Engineer: The target is the molybdopterin synthase small subunit from an unclassified Candidatus Bathyarchaeota archaeon: MFDLRVKVKAYATIRDAIGASVEVRLHEGASVKDLLNELTRSHGKSSSERVLDQSGGLLPYVKLLVNGRDIDLLNRLETKLKDGDEVALFPPVGGG

The starting binder is a nanobody: EVQLVESGGGLVQAGGSLRLSCVASGINMGDLAIAWYRQPPGNERDWVATIFGELKFYADSVKGRFTVSRDNAKNTLYLQMNSLEPEDTATYYCWDSDHRIWGQGTLVTVSS

The predicted pose of the binder on its target:
Amino acid sequence: MFDLRVKVKAYATIRDAIGASVEVRLHEGASVKDLLNELTRSHGKSSSERVLDQSGGLLPYVKLLVNGRDIDLLNRLETKLKDGDEVALFPPVGGG
Amino acid sequence: EVQLVESGGGLVQAGGSLRLSCVASGINMGDLAIAWYRQPPGNERDWVATIFGELKFYADSVKGRFTVSRDNAKNTLYLQMNSLEPEDTATYYCWDSDHRIWGQGTLVTVSS
Repeated sequence: MFDLRVKVKAYATIRDAIGASVEVRLHEGASVKDLLNELTRSHGKSSSERVLDQSGGLLPYVKLLVNGRDIDLLNRLETKLKDGDEVALFPPVGGG
Repeated sequence: EVQLVESGGGLVQAGGSLRLSCVASGINMGDLAIAWYRQPPGNERDWVATIFGELKFYADSVKGRFTVSRDNAKNTLYLQMNSLEPEDTATYYCWDSDHRIWGQGTLVTVSS
């Protein structure tokens, strides 16, 4: 039933929460938002708090690339995923 | 104000090389996910390459021929283009994902 396998590479503090690389299985037609929801479900609240705000949107300054392409130039959270896609997640650069 | 200015485009024969520059002002280039796009005549802008920190990503059509790099001291992004083909003819733009701005573009023409 799940026809998409997406590799998620996480960096810095997001890596600490979900691991450096995780494969996520999604339904055909799944979006970036569906991917983020699945990561939250499989890794719990501590993972979601490093990626998502309370409304389910991407936290400010968190970068998400699909095959190296910034989702801001695609359809953001509605960007559709394909089998074999690679998603990179980065927390804010710098720190306090 | 934040600006990106591309340069280095020109006319080159197939098989040749060019290096494009994208100079940033008003921002620190080192903190950005910045990308090169190109718009062939009569077509939409296509993604070419992205750099974020030390990570580099390339479109399949340019892998092995193009290299993206950054010189933070000069606040400049580079695109080294080797083994150019007529199909690489386009206006090349840099894109700053954080400020959602484009540069003005630099034209590359590859003659056969």

How does it sit?

Analyst: The model cannot place it reliably on the target. All structures and binding outcomes here are computed, and none is measured. Residues are numbered sequentially along each chain, without an antibody scheme. Each mutant is compared with the parent, the best binder so far.

Engineer: What do Leu55Ala and Phe57Leu do together in CDR2?

Analyst: Predicted affinity holds about level. Both side chains shrink and the binder still lacks a settled position, so the starting design remains the parent.

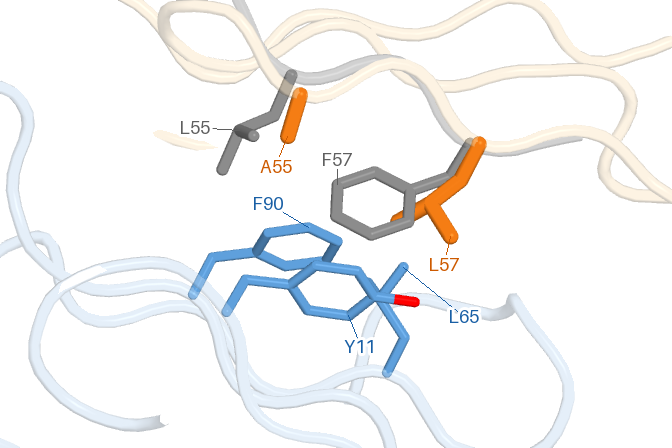
Leu55Ala and Phe57Leu near target Tyr11, Leu65 and Phe90, with the old binder laid onto the new pose, old side chains gray, new ones orange and target residues blue. Here and below, any dashes link polar atoms that lie close in one sampled model; the description keeps to bonds found in a majority of the models.

Engineer: And Leu55Phe with Trp95Arg, in CDR3?

Analyst: Predicted affinity falls. Trading a large aromatic ring for a charge could be costly, but the pose is uncertain and neither mutation can be singled out.

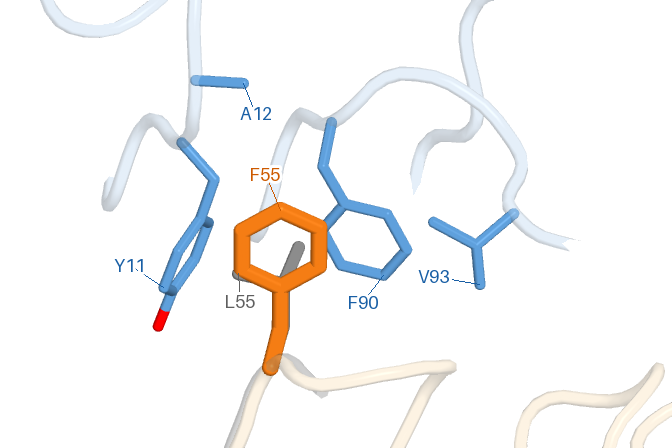
Leu55Phe near target Tyr11, Ala12, Phe90 and Val93, with the old binder laid onto the new pose.

Engineer: What about Phe52Tyr, in CDR2?

Analyst: There is little change in predicted affinity. The ring gains a hydroxyl, and the binder's placement remains unresolved.

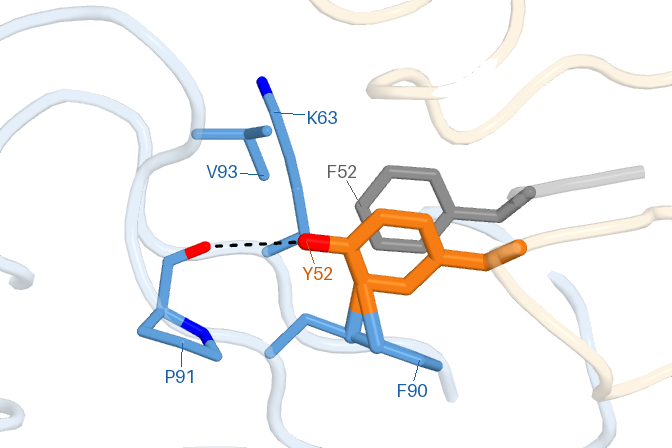
Phe52Tyr with target Lys63, Phe90, Pro91 and Val93.

Engineer: How does Ser97His fare in CDR3?

Analyst: It lowers predicted affinity. Histidine is much bulkier than serine, though there are no trustworthy contacts to show whether that matters.

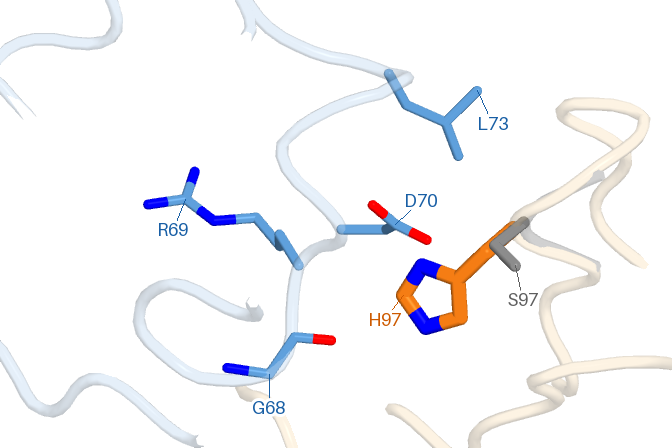
Ser97His near target Gly68, Arg69, Asp70 and Leu73, with the old binder laid onto the new pose.

Engineer: Suppose Leu55Phe is paired with Arg100Tyr, in CDR3.

Analyst: Predicted affinity drops, with docking still uncertain. Both mutants containing Leu55Phe do worse, but each has a second mutation that could be responsible.

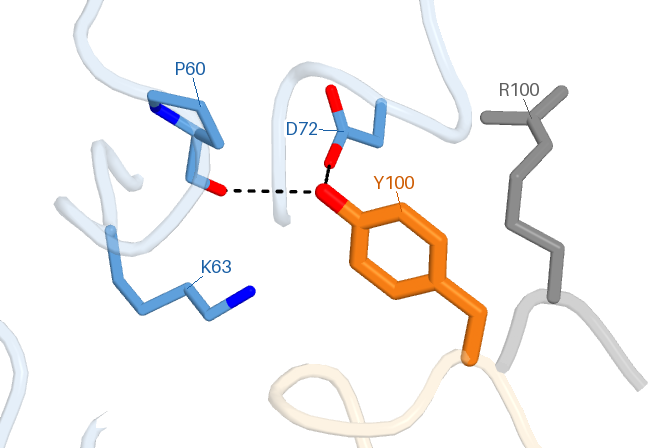
Arg100Tyr with target Pro60, Lys63 and Asp72.

Engineer: What comes of Thr50Leu, in CDR2, with Ser97Asn?

Analyst: The pair brings predicted affinity down. Each replaces a small hydroxyl side chain with a larger one, but no dependable pose reveals the cause.

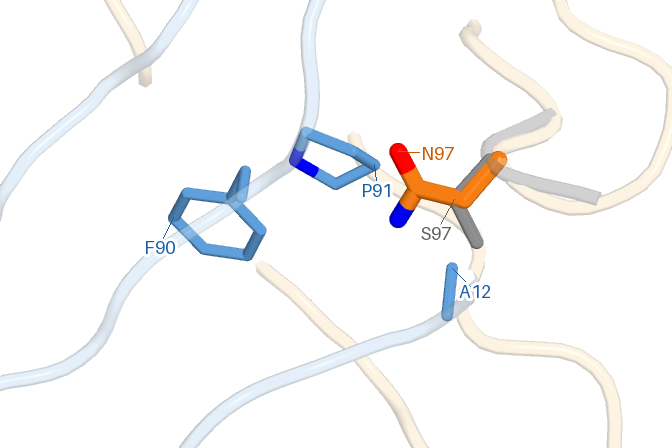
Ser97Asn near target Ala12, Phe90 and Pro91, with the old binder laid onto the new pose.

Engineer: And Leu55Tyr alone?

Analyst: Predicted affinity stays about the same. The binder does find a credible position, with its new ring against target Tyr11, but that brings no clear advantage and the mutation is not kept.

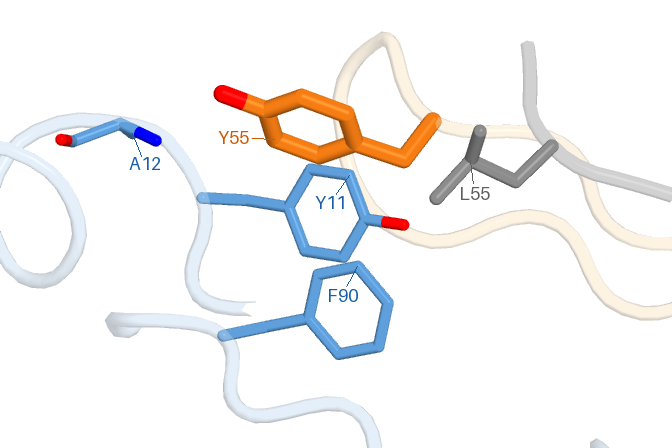
Leu55Tyr with target Tyr11, Ala12 and Phe90.

Engineer: What does Ser97Arg do?

Analyst: Predicted affinity falls, and the placement is doubtful. Histidine, asparagine and arginine at 97 all appear in poorer mutants, which suggests that this position prefers something small.

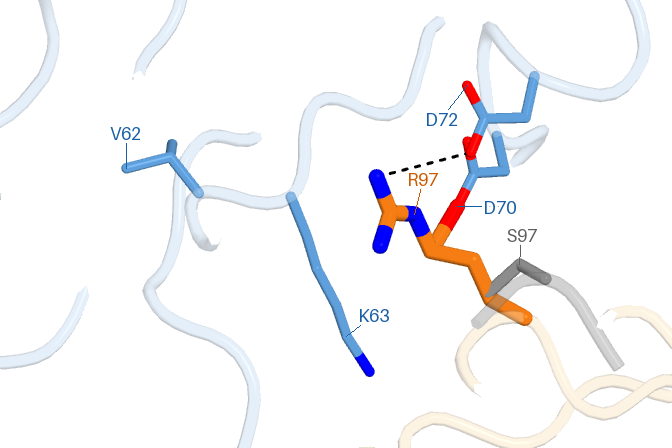
Ser97Arg with target Val62, Lys63, Asp70 and Asp72.

Engineer: How about Asp98Phe, in CDR3?

Analyst: Predicted affinity rises. The previously unplaced binder takes up a defined position, with Phe98 resting against target Val93. A nonpolar ring plausibly suits that surface better than a carboxylate, which is costly to take out of water. This mutant becomes the parent.

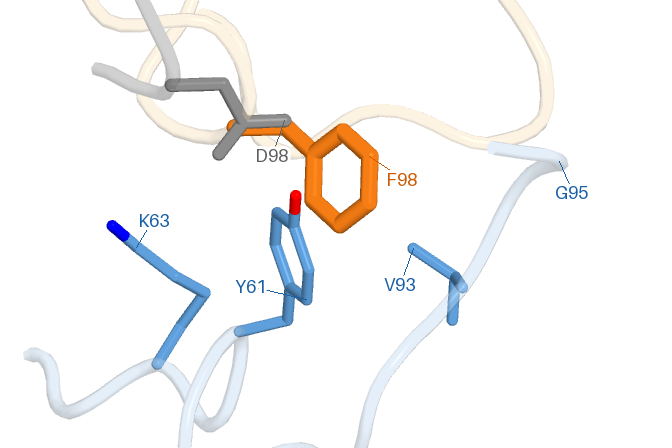
Asp98Phe with target Tyr61, Lys63, Val93 and Gly95.

Engineer: On that parent, what does Trp95Glu do?

Analyst: Predicted affinity falls steeply. The parent's Trp95 lies against target Leu73, whereas the mutant has no reliable pose. Glutamate probably makes a poor cover for leucine, and it may also be repelled by target Asp70.

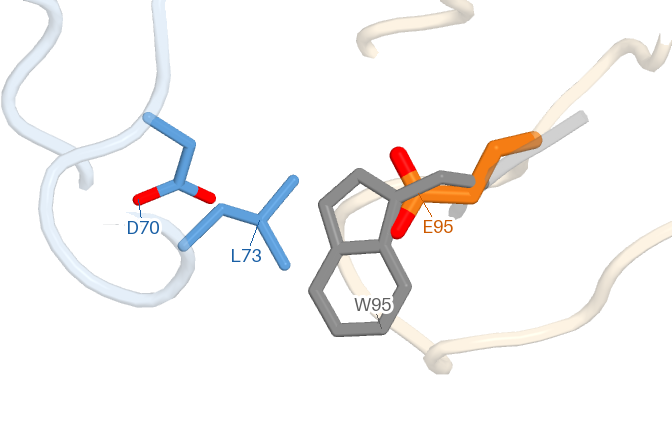
Trp95Glu with target Asp70 and Leu73.

Engineer: And Phe52Tyr together with Trp95Met?

Analyst: The fall in predicted affinity is large. In the parent, Phe52 meets target Phe90 and Trp95 meets target Leu73; with both changed, the pose becomes uncertain. Every mutant lacking Trp95 does worse, which points to that loss. Still, the earlier neutral result for Phe52Tyr comes from an unplaced binder and cannot clear it here.

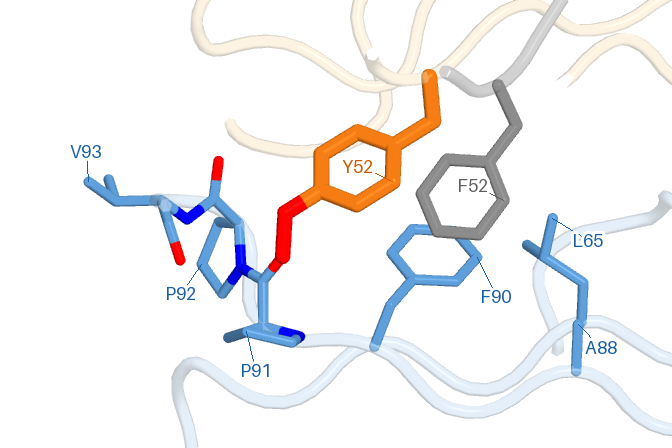
Phe52Tyr with target Leu65, Ala88, Phe90, Pro91, Pro92 and Val93.

Engineer: What happens with Phe52Lys?

Analyst: Predicted affinity declines. The ring that touches target Phe90 is gone, and the model no longer settles on a position. A flexible, charged side chain is likely a poor match for that hydrophobic patch.

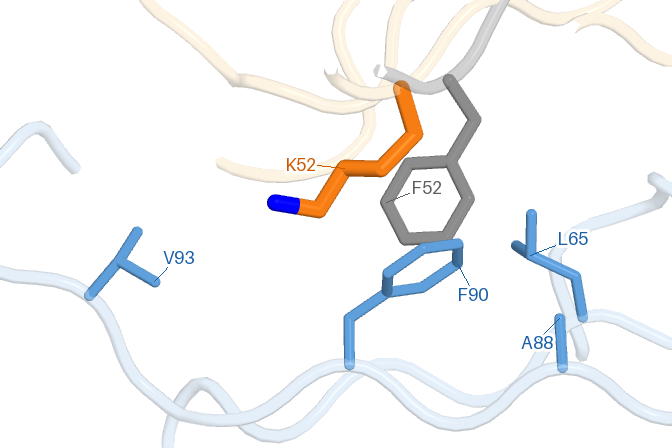
Phe52Lys with target Leu65, Ala88, Phe90 and Val93.

Engineer: What about Asp31His, in CDR1, with Arg100His?

Analyst: Together they reduce predicted affinity. Binder position 31 shifts its contact from target Gly94 to Val93. The parent's Arg100 forms a salt bridge with target Asp72, despite the like charge of target Lys63 nearby. His100 avoids that repulsion and touches Asp72, but offers a hydrogen bond in place of the bridge. That trade may be the cost, though the two mutations are not separated.

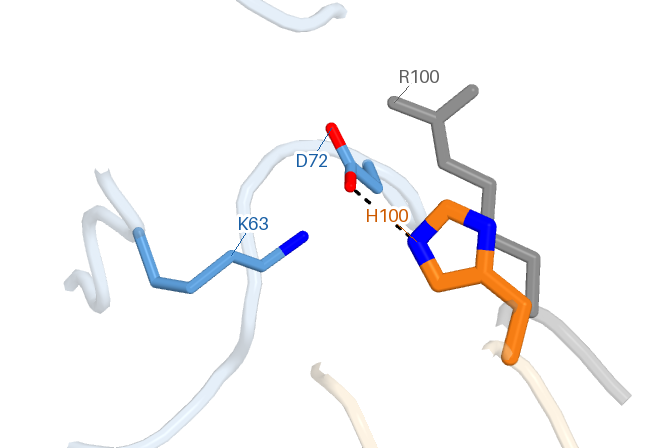
Arg100His with target Lys63 and Asp72.

Engineer: How does Phe57Trp fare?

Analyst: It raises predicted affinity. Phe57 lies along target Asn67 and Gly68. Tryptophan keeps those contacts, reaches target Leu65 and hydrogen-bonds to target Glu86, so its larger ring and its NH donor both seem useful. Elsewhere, binder Trp95 gains a hydrogen bond to target Asp70, while binder Phe98 leaves target Val93. This is the new parent.

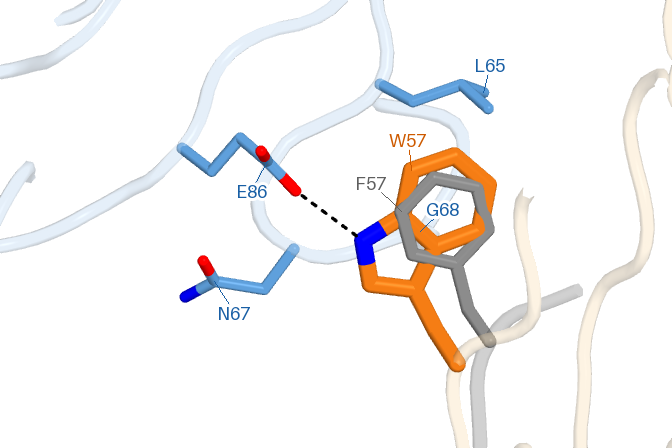
Phe57Trp with target Leu65, Asn67, Gly68 and Glu86.

Engineer: What does Asp31Ser do to it?

Analyst: Predicted affinity hardly moves. Asp31 touches target Val93 in this parent, and serine does likewise, so the charge appears dispensable. The parent stays.

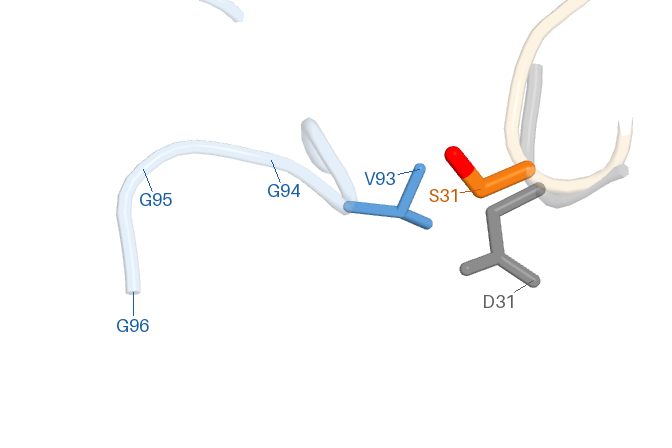
Asp31Ser with target Val93, Gly94, Gly95 and Gly96.

Engineer: And Asp31Leu?

Analyst: Again, predicted affinity is essentially unchanged, and so is the parent. Leucine also touches target Val93. Charged, polar and greasy side chains fare alike here, perhaps because this contact by the target's glycine-rich tail is peripheral.

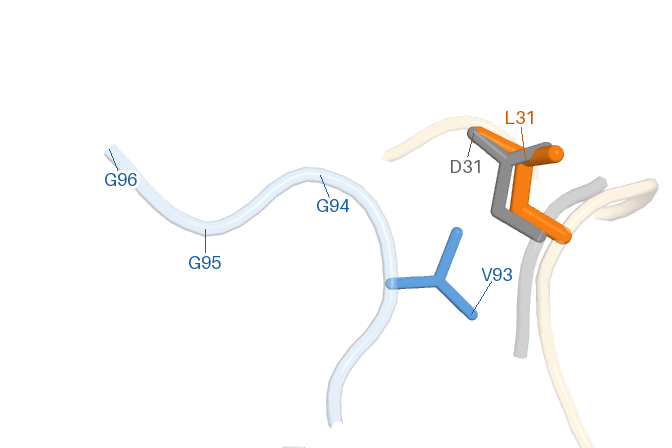
Asp31Leu with target Val93, Gly94, Gly95 and Gly96.

Engineer: What comes of Ala33Leu, in CDR1, with Leu55Asp?

Analyst: Predicted affinity rises sharply. Ala33 touches only target Phe90, while leucine also reaches target Leu65, probably filling out the hydrophobic contact. Leu55 simply leans on target Tyr11, whereas aspartate hydrogen-bonds to it and forms a salt bridge with target Lys9.

Binder Trp47 also gains a hydrogen bond to the backbone of target Gly68, and binder Arg100 settles against target Asp72. Binder Phe98 moves from target Pro92 back to Val93, which binder Asp31 leaves. The credit cannot be divided between the mutations, and both carry forward.

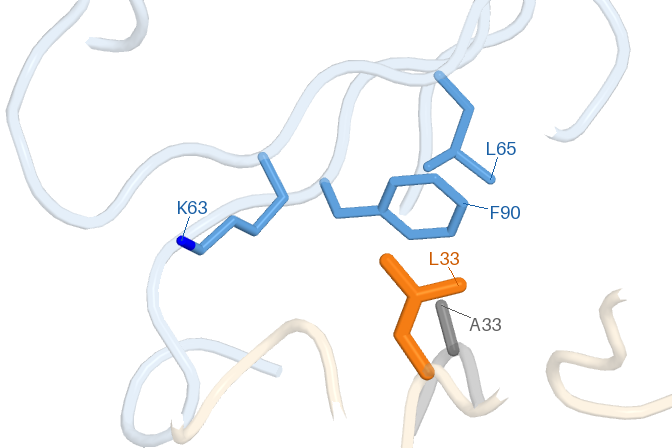
Ala33Leu with target Lys63, Leu65 and Phe90.

Engineer: And Phe52Ile on that parent?

Analyst: Predicted affinity falls. Isoleucine touches target Tyr11 and Phe90 just as phenylalanine does, and binder Arg100 even escapes the like charge of target Arg76, so the contacts do not explain the drop. A flat ring may simply fit those aromatic neighbors better than a branched chain.

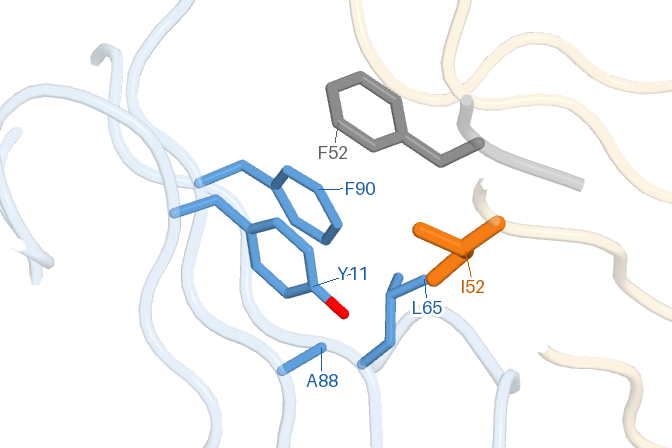
Phe52Ile with target Tyr11, Leu65, Ala88 and Phe90.

Engineer: Which design is best overall?

Analyst: The one carrying Ala33Leu, Leu55Asp, Phe57Trp and Asp98Phe. Its predicted affinity is far above that of the start, and its interface is modelled with confidence. Its sequence is: EVQLVESGGGLVQAGGSLRLSCVASGINMGDLLIAWYRQPPGNERDWVATIFGEDKWYADSVKGRFTVSRDNAKNTLYLQMNSLEPEDTATYYCWDSFHRIWGQGTLVTVSS

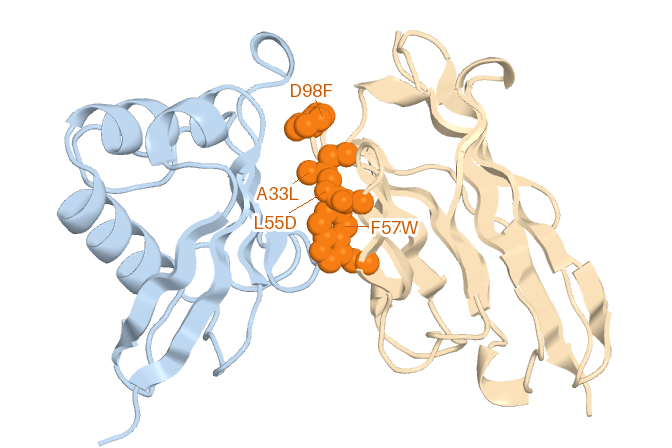
The whole final complex, with the target pale blue, the binder pale orange and side chains that differ from the start as orange spheres.

Engineer: So what does this target want from a binder?

Analyst: The predictions favor hydrophobic cover for two patches. On one, binder Leu33 meets target Leu65 and Phe90, binder Phe52 meets target Tyr11 and Phe90, and binder Phe98 meets target Lys63, Phe90 and Val93. On the other, binder Trp95 and the framework residues Tyr37 and Trp102 gather around target Leu73.

They also favor matched polar partners around those patches: an acid at binder 55 for target Lys9 and Tyr11, tryptophan at 57 for target Glu86, and arginine at 100 for target Asp72, despite nearby positive charges. The evidence for 33, 55 and 100 comes from paired mutations. Binder Trp47 and Thr50 hydrogen-bond to the backbone of target Gly68. Binder Trp95 and Ser97 do so to target Asp70, and Ser97 also makes a backbone hydrogen bond with target Lys63.

Binder position 31 looks tolerant. The predictions argue against replacing Trp95, giving up the ring at 52, keeping the acid at 98 or enlarging Ser97, although that last warning rests on binders with uncertain poses.